User: The target is the biotin-requiring enzyme of Necator americanus, possibly just one domain.

Target sequence: MEHSEDFNHHNAPMKGMLSTIKVKEGDHVTVGQPLFTVTTMKMETTIKSKMAGTVKSVKHAEGATVEKGDPVVLVDSN

Starting minibinder: SDFSDDEARRLLSELVDRILILMRGRRLPPLSPGVTVRSLRRLVRLYRRDPRRFRRHVAEVTGNKEPDPRAALDEMEEVIDAYENA

Structure prediction before any mutation:
Amino acid sequence: MEHSEDFNHHNAPMKGMLSTIKVKEGDHVTVGQPLFTVTTMKMETTIKSKMAGTVKSVKHAEGATVEKGDPVVLVDSN
Amino acid sequence: SDFSDDEARRLLSELVDRILILMRGRRLPPLSPGVTVRSLRRLVRLYRRDPRRFRRHVAEVTGNKEPDPRAALDEMEEVIDAYENA
């Protein structure tokens, strides 16, 4: 069963370092807008917004280590 | 001459964690008890001979399904070298 709050979370897709965070709380974002990057073993992956909305929270700082599935950016849909 | 999958993944996880520590600009901690430079180098040699096993284990340990095997293994060796040269 899917939860709407989980739908609004943008999670780390893999264990790695948050190498770049491209948004801050209060920013407006569109579908497909880059939010953050995770880097592991010289591979960088960019996580893009699943929805249009306002960034409600950024859960980690640049340079933080994250595990697969850790929430990073929460977007409130319009 | 061979690691079980569990042993190989454990040693790989040790190296991945150390890669991330170095990316953060931090000093490397001691290796976990029972983990040695020799065992880590043996793991890298195993993975160089078996890229499919390496790709599978990286995906299982990190979620990264598309590592560049040469770059990733070289980075693992850089970590091992840091312990040997300390």

Model: All structures and binding effects here are computer predictions, not measurements.

User: What happens when binder asparagine 64 goes to phenylalanine and aspartate 68 to proline?

Model: The design ranks far higher and becomes the running best. In this loop, Asn64 touches target Met14, whereas Phe64 reaches Met43 too. Pro68 also meets target Met43, where aspartate has no stable contact, and binder Pro69 gains target Lys42 and Met43. Nonpolar rings plausibly suit these methionines, though neither change is isolated.

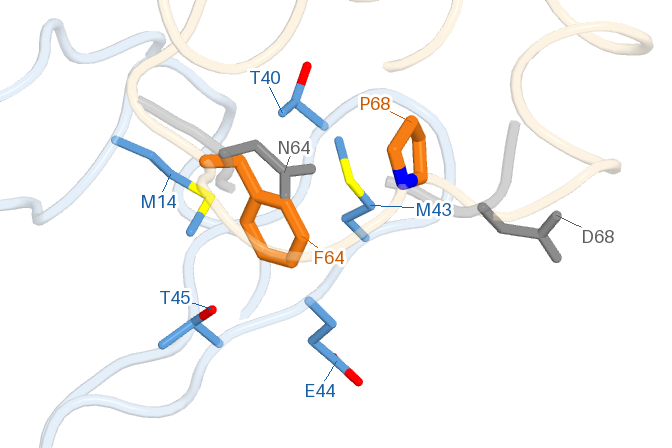
Asparagine 64 to phenylalanine and aspartate 68 to proline near target Met14 and Met43, with old side chains gray, new ones orange and target residues blue. Dashes in these pictures mark polar contacts in a single prediction; some don't hold up in repeat predictions, and the text doesn't count them.

User: From there, arginine 24 to alanine and valine 58 to isoleucine?

Model: It ranks lower. Arg24, in helix 1, only grazes target Met17, Gly63 and Thr65, and alanine no longer reaches Thr65. In helix 3, Ile58 keeps target Met43 but loses Met41, as does binder Phe54, which may contribute.

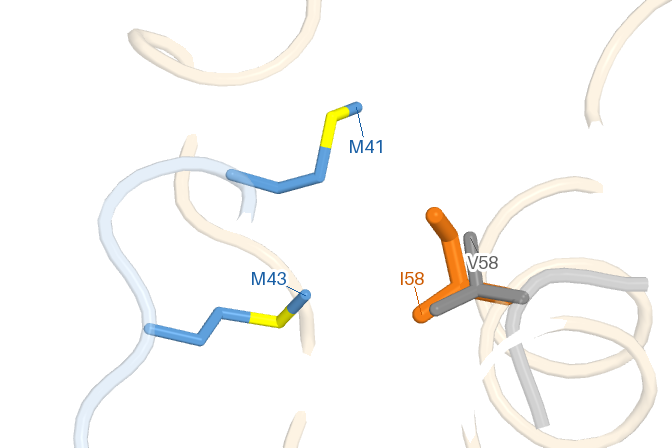
Valine 58 to isoleucine beside target Met41 and Met43.

User: Arginine 24 to histidine, valine 61 to leucine and proline 69 to valine?

Model: Predicted binding is much weaker, with no reliable placement of the binder. Arg24 and Val61 only brush the target, while Pro69 rests against its Lys42 and Met43. Losing that rigid proline might unsettle the loop.

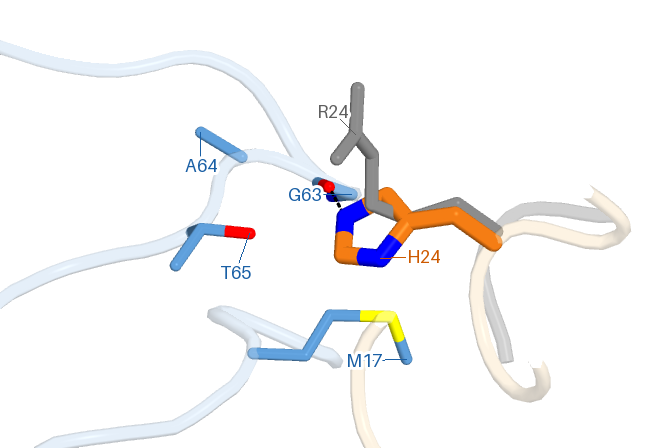
Arginine 24 to histidine near target Met17, Gly63 and Thr65.

User: Methionine 23 to alanine, valine 58 to alanine and glycine 63 to serine?

Model: This is predicted to be very damaging, and the complex becomes uncertain. Met23 covers target Met17 and Thr39, and Val58 covers Met41 and Met43, so alanines probably leave gaps. Serine may also strain the loop at binder Gly63.

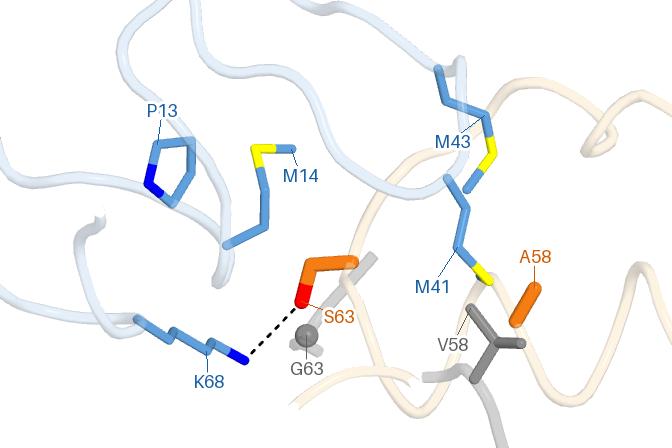
Glycine 63 to serine and valine 58 to alanine near target Met14, Met41 and Met43.

User: Isoleucine 19 to methionine and leucine 20 to valine?

Model: The design ranks far lower and lacks a dependable pose. Ile19 hardly reaches target Met41, but Leu20 lies against target Lys15 and Gly16. Valine is shorter and less comfortable in a helix, so it may fit poorly.

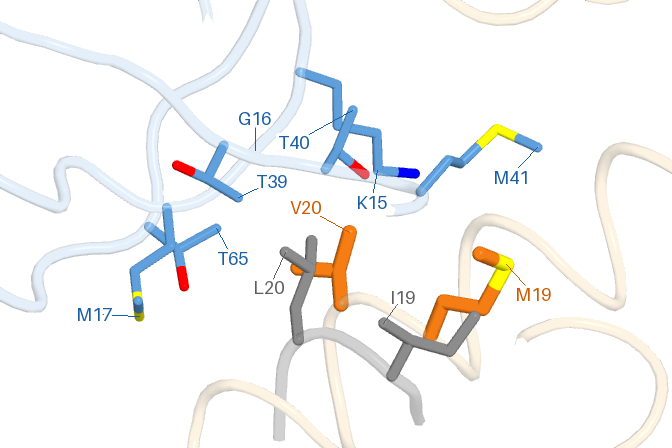
Isoleucine 19 to methionine and leucine 20 to valine near target Lys15, Gly16 and Met41.

User: Leucine 20 to isoleucine, proline 69 to lysine and glutamate 75 to aspartate?

Model: The predicted effect is strongly negative. Ile20 keeps leucine's contacts and adds target Thr65, and Asp75, in helix 4, gains a salt bridge to target Lys42. However, Lys69 gives up proline's hold on target Lys42 and Met43, a loss that may outweigh those gains.

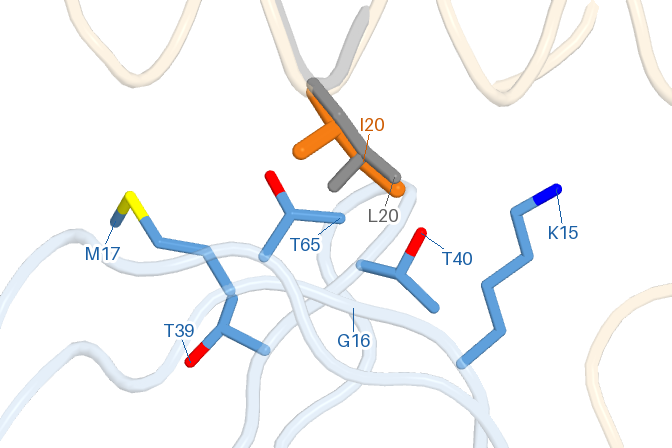
Leucine 20 to isoleucine beside target Lys15, Gly16 and Thr65.

User: Valine 16 to arginine, aspartate 17 to serine and leucine 20 to asparagine?

Model: It is far inferior by the score, with no trustworthy pose. The changes remove Asp17's salt bridge to target Lys15 and put polar groups where Val16 meets target Met41 and Leu20 meets Lys15 and Gly16. Any of these could hurt.

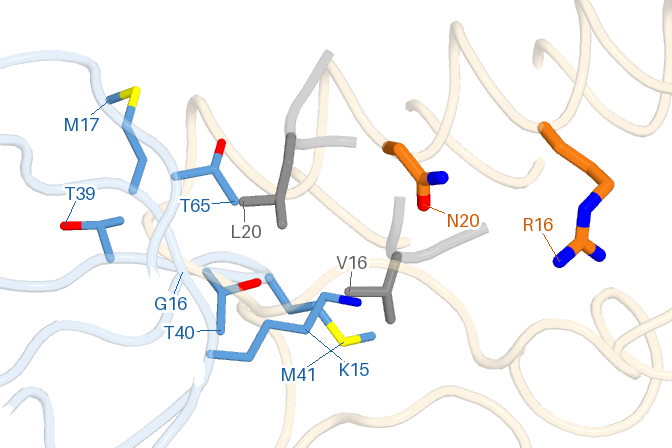
Valine 16 to arginine and leucine 20 to asparagine, overlaid on the earlier pose near target Lys15, Gly16 and Met41.

User: Proline 68 to aspartate and glutamate 75 to aspartate?

Model: Predicted binding is much weaker. Asp75 adds a salt bridge and a backbone hydrogen bond to target Lys42. Yet Asp68 only skims target Met43, and binder Pro69 loses both its contacts, suggesting that Pro68 helps hold the loop in place.

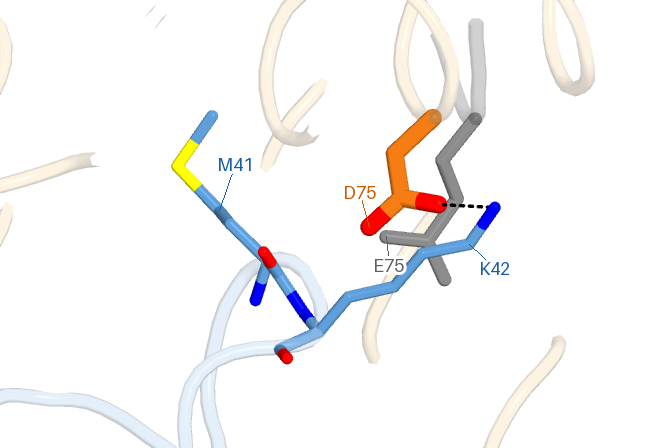
Glutamate 75 to aspartate beside target Met41 and Lys42.

User: Glycine 63 to serine and alanine 72 to isoleucine?

Model: The pair ranks far lower, leaving the binder's position unclear. Ala72, in helix 4, sits against target Met41, where isoleucine may be too bulky. Binder Gly63 scarcely touches the target, but its flexibility could matter.

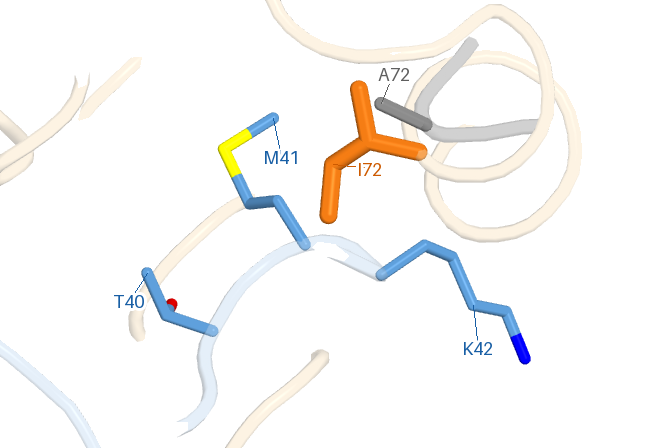
Alanine 72 to isoleucine, overlaid on the earlier pose near target Met41.

User: Threonine 62 to valine, lysine 65 to glutamate and glutamate 75 to serine?

Model: This is predicted to be advantageous and becomes the running best. Val62, in helix 3, keeps the backbone hydrogen bond to target Lys15 and trades contact with Thr40 for Met14 and Lys15. Glu65 forms a salt bridge with target Lys68, where lysine has no lasting partner. Ser75 touches target Met41 instead of Lys42. Better nonpolar and charge matching may both help.

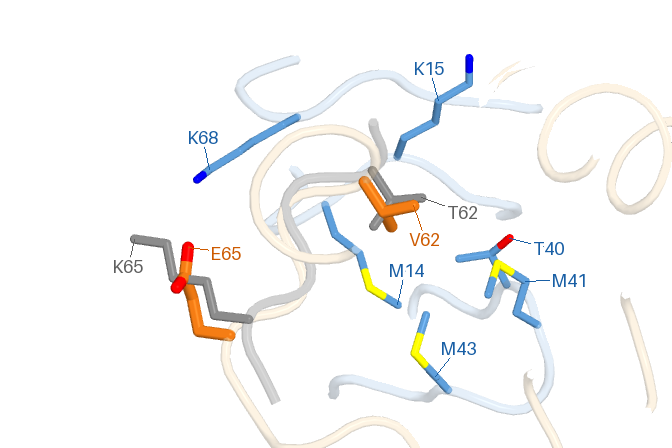
Threonine 62 to valine and lysine 65 to glutamate near target Met14, Lys15 and Lys68.

User: On that design, valine 62 to asparagine and phenylalanine 64 to leucine?

Model: It ranks far lower. Asn62 adds a hydrogen bond to target Lys15's backbone but leaves Met14. Leu64 still touches target Met14 and Met43, while binder Val58 loses Met43. Thinner nonpolar cover over these methionines is a possible cause.

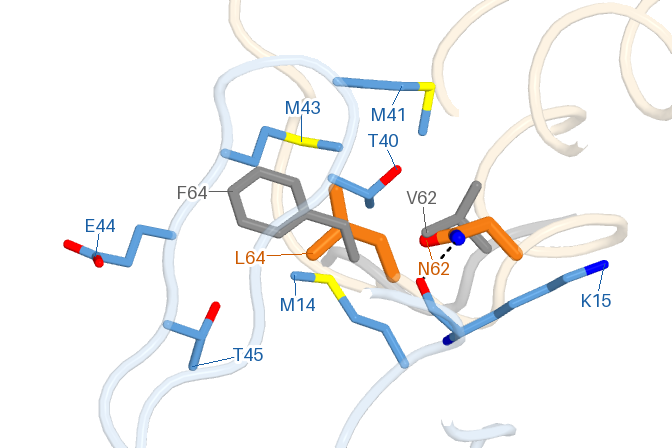
Valine 62 to asparagine and phenylalanine 64 to leucine near target Met14, Lys15 and Met43.

User: Leucine 20 to valine and phenylalanine 64 to asparagine?

Model: The predicted effect is heavily negative. Val20 exchanges target Lys15 for Thr65, Asn64 loses target Met14, and binder Glu65's salt bridge disappears. Both smaller side chains seem to fill their sites less well.

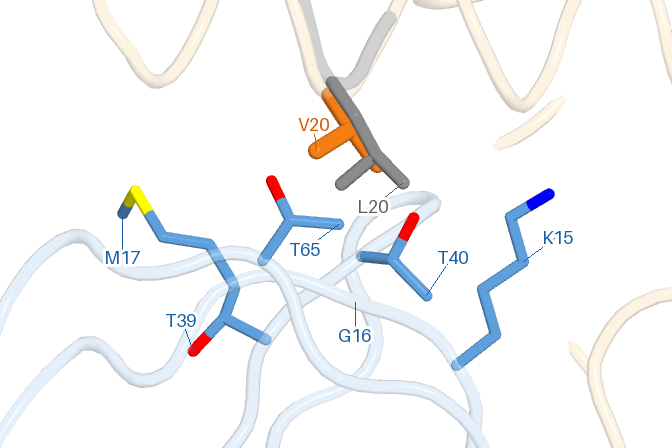
Leucine 20 to valine near target Lys15, Gly16 and Thr65.

User: Methionine 23 to glutamine and alanine 72 to tyrosine?

Model: The result is far inferior by the score, and no convincing pose emerges. Glutamine puts a polar amide where Met23 meets target Met17 and Thr39. Tyrosine probably crowds the space between Ala72 and target Met41 and Met43.

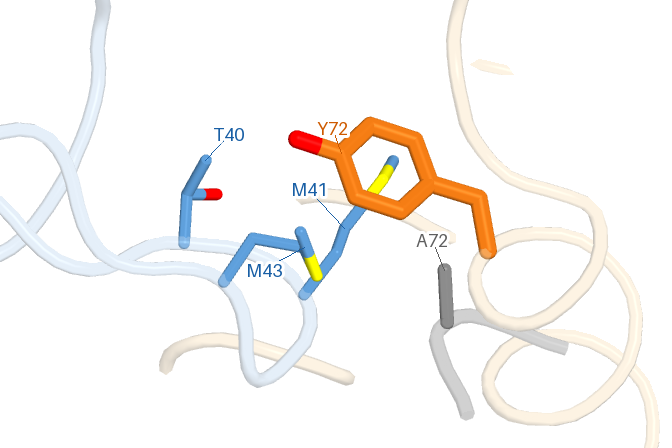
Alanine 72 to tyrosine near target Met41 and Met43.

User: Isoleucine 19 to alanine and isoleucine 21 to tyrosine?

Model: It ranks higher and is the new running best. Ala19 still touches target Met41, and neither residue at 21 makes steady target contact. Binder Arg24 gains target Met17, while binder Phe54 and Ala72 lose Met41. These contacts do not clearly explain the gain.

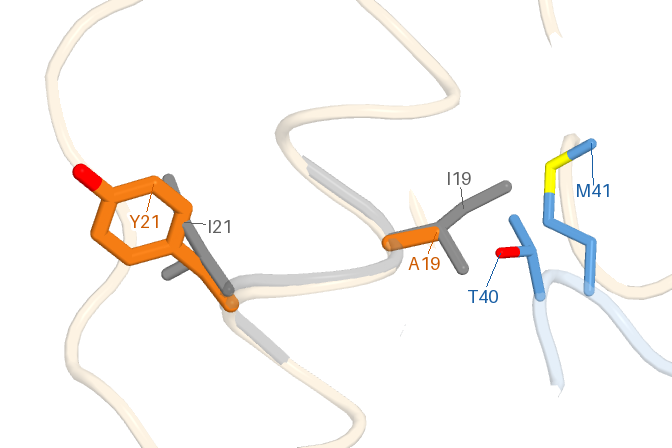
Isoleucine 19 to alanine and isoleucine 21 to tyrosine, shown with target Thr40 and Met41.

User: Building on that, leucine 20 to glutamate and valine 62 to aspartate?

Model: These are predicted to be highly damaging, with no reliable complex. Leu20 lies on target Lys15 and Gly16, and Val62 on Met14. Burying charges there is probably costly, even with a lysine nearby.

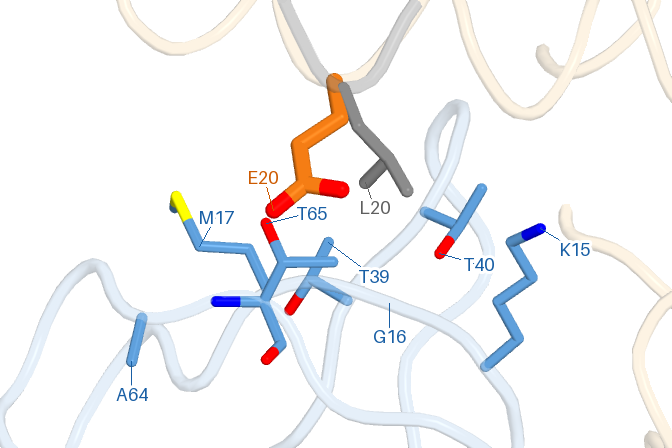
Leucine 20 to glutamate, overlaid on the earlier pose near target Lys15 and Gly16.

User: Glutamate 65 to aspartate, alanine 71 to glutamine and alanine 72 to aspartate?

Model: Predicted binding is far weaker, despite a new salt bridge from binder Glu78 to target Lys42. Asp65 keeps the bridge to target Lys68, but Gln71 loses alanine's contact with target Lys42. Asp72 sets a charge against target Met43, a likely mismatch.

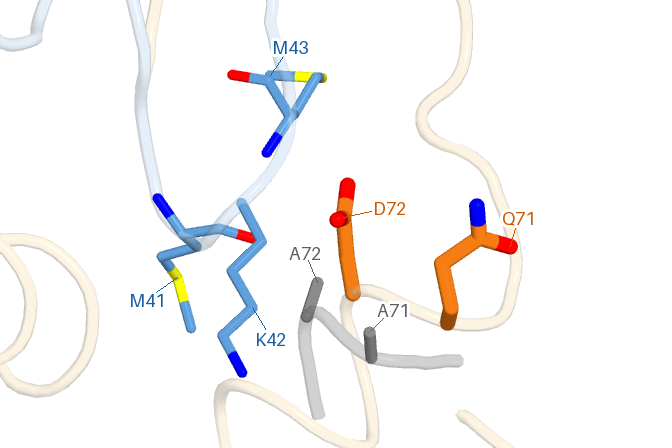
Alanine 71 to glutamine and alanine 72 to aspartate near target Lys42 and Met43.

User: Leucine 20 to tyrosine and valine 62 to glutamine?

Model: The design ranks much lower, and its pose is uncertain. Tyrosine may be too large for leucine's place against target Lys15 and Gly16, and glutamine too long and polar for valine's against Met14.

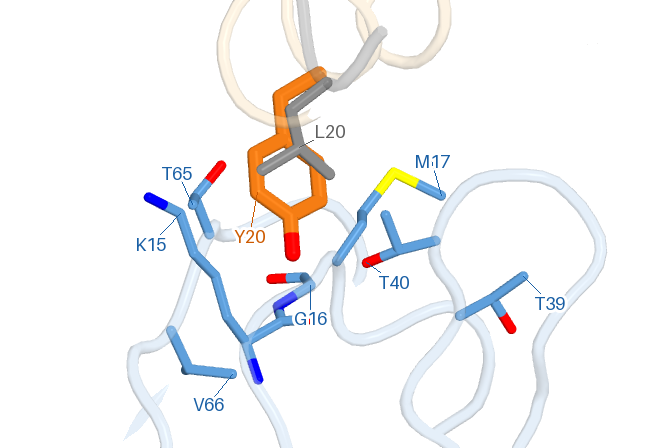
Leucine 20 to tyrosine, overlaid on the earlier pose near target Lys15 and Gly16.

User: What do arginine 24 to alanine and valine 58 to isoleucine do on this running best?

Model: They are predicted to be tolerated, ranking about the same, so the running best stays. Ala24 loses arginine's hydrogen bonds to target Thr65 and the Gly63 backbone, which suggests they add little. Ile58 keeps target Met43. Unlike in the earlier round, Val58 has no Met41 contact to lose, perhaps explaining the difference.

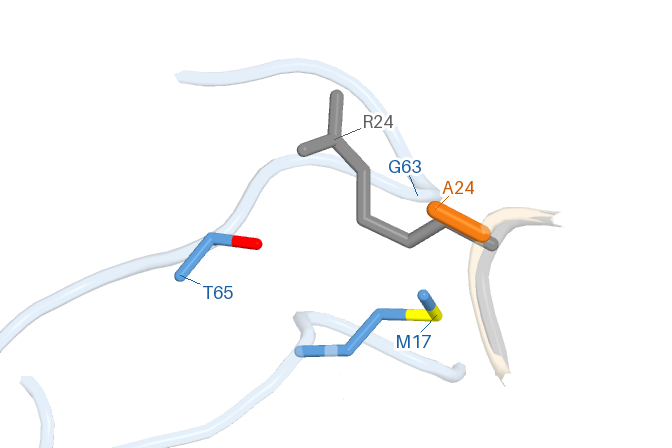
Arginine 24 to alanine near target Met17, Gly63 and Thr65.

User: Which design is best overall, and what does this target want?

Model: The best carries Ala19, Tyr21, Val62, Phe64, Glu65, Pro68 and Ser75. It ranks far higher than the start, with a confidently predicted interface.

Final sequence: SDFSDDEARRLLSELVDRALYLMRGRRLPPLSPGVTVRSLRRLVRLYRRDPRRFRRHVAEVVGFEEPPPRAALDSMEEVIDAYENA

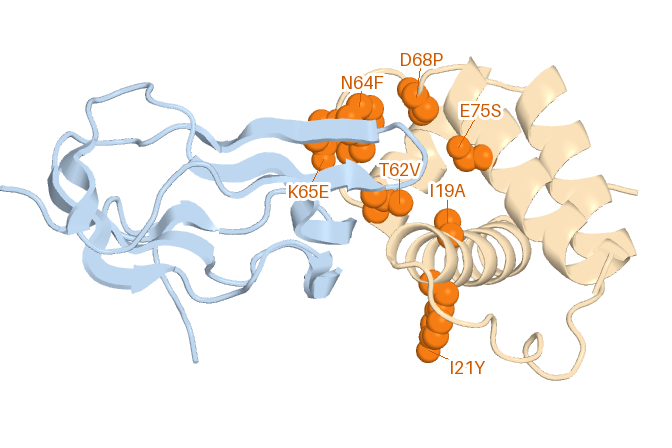
The final complex, with the target pale blue, the binder pale orange and the changed side chains as orange spheres.

Every round combines changes, so preferences at single positions are inferences. The predictions favor close nonpolar cover of the target's methionines: binder Val62 and Phe64 on Met14, Met23 on Met17, Val16 and Met76 on Met41, and Val58, Phe64 and Pro69 on Met43. They also favor leucine at 20 against target Lys15 and Gly16, Val62's backbone hydrogen bond to Lys15, and acidic binder residues at 17 and 65 facing target Lys15 and Lys68.

Small side chains at binder positions 19, 71 and 72, glycine at 63 and prolines at 68 and 69 appear to support the fit. The predictions argue against replacing Leu20, shrinking Phe64, adding bulk or charge at 72, or placing amides or acids at 62. Extra hydrogen bonds and salt bridges do not rescue the variants that lose nonpolar contacts.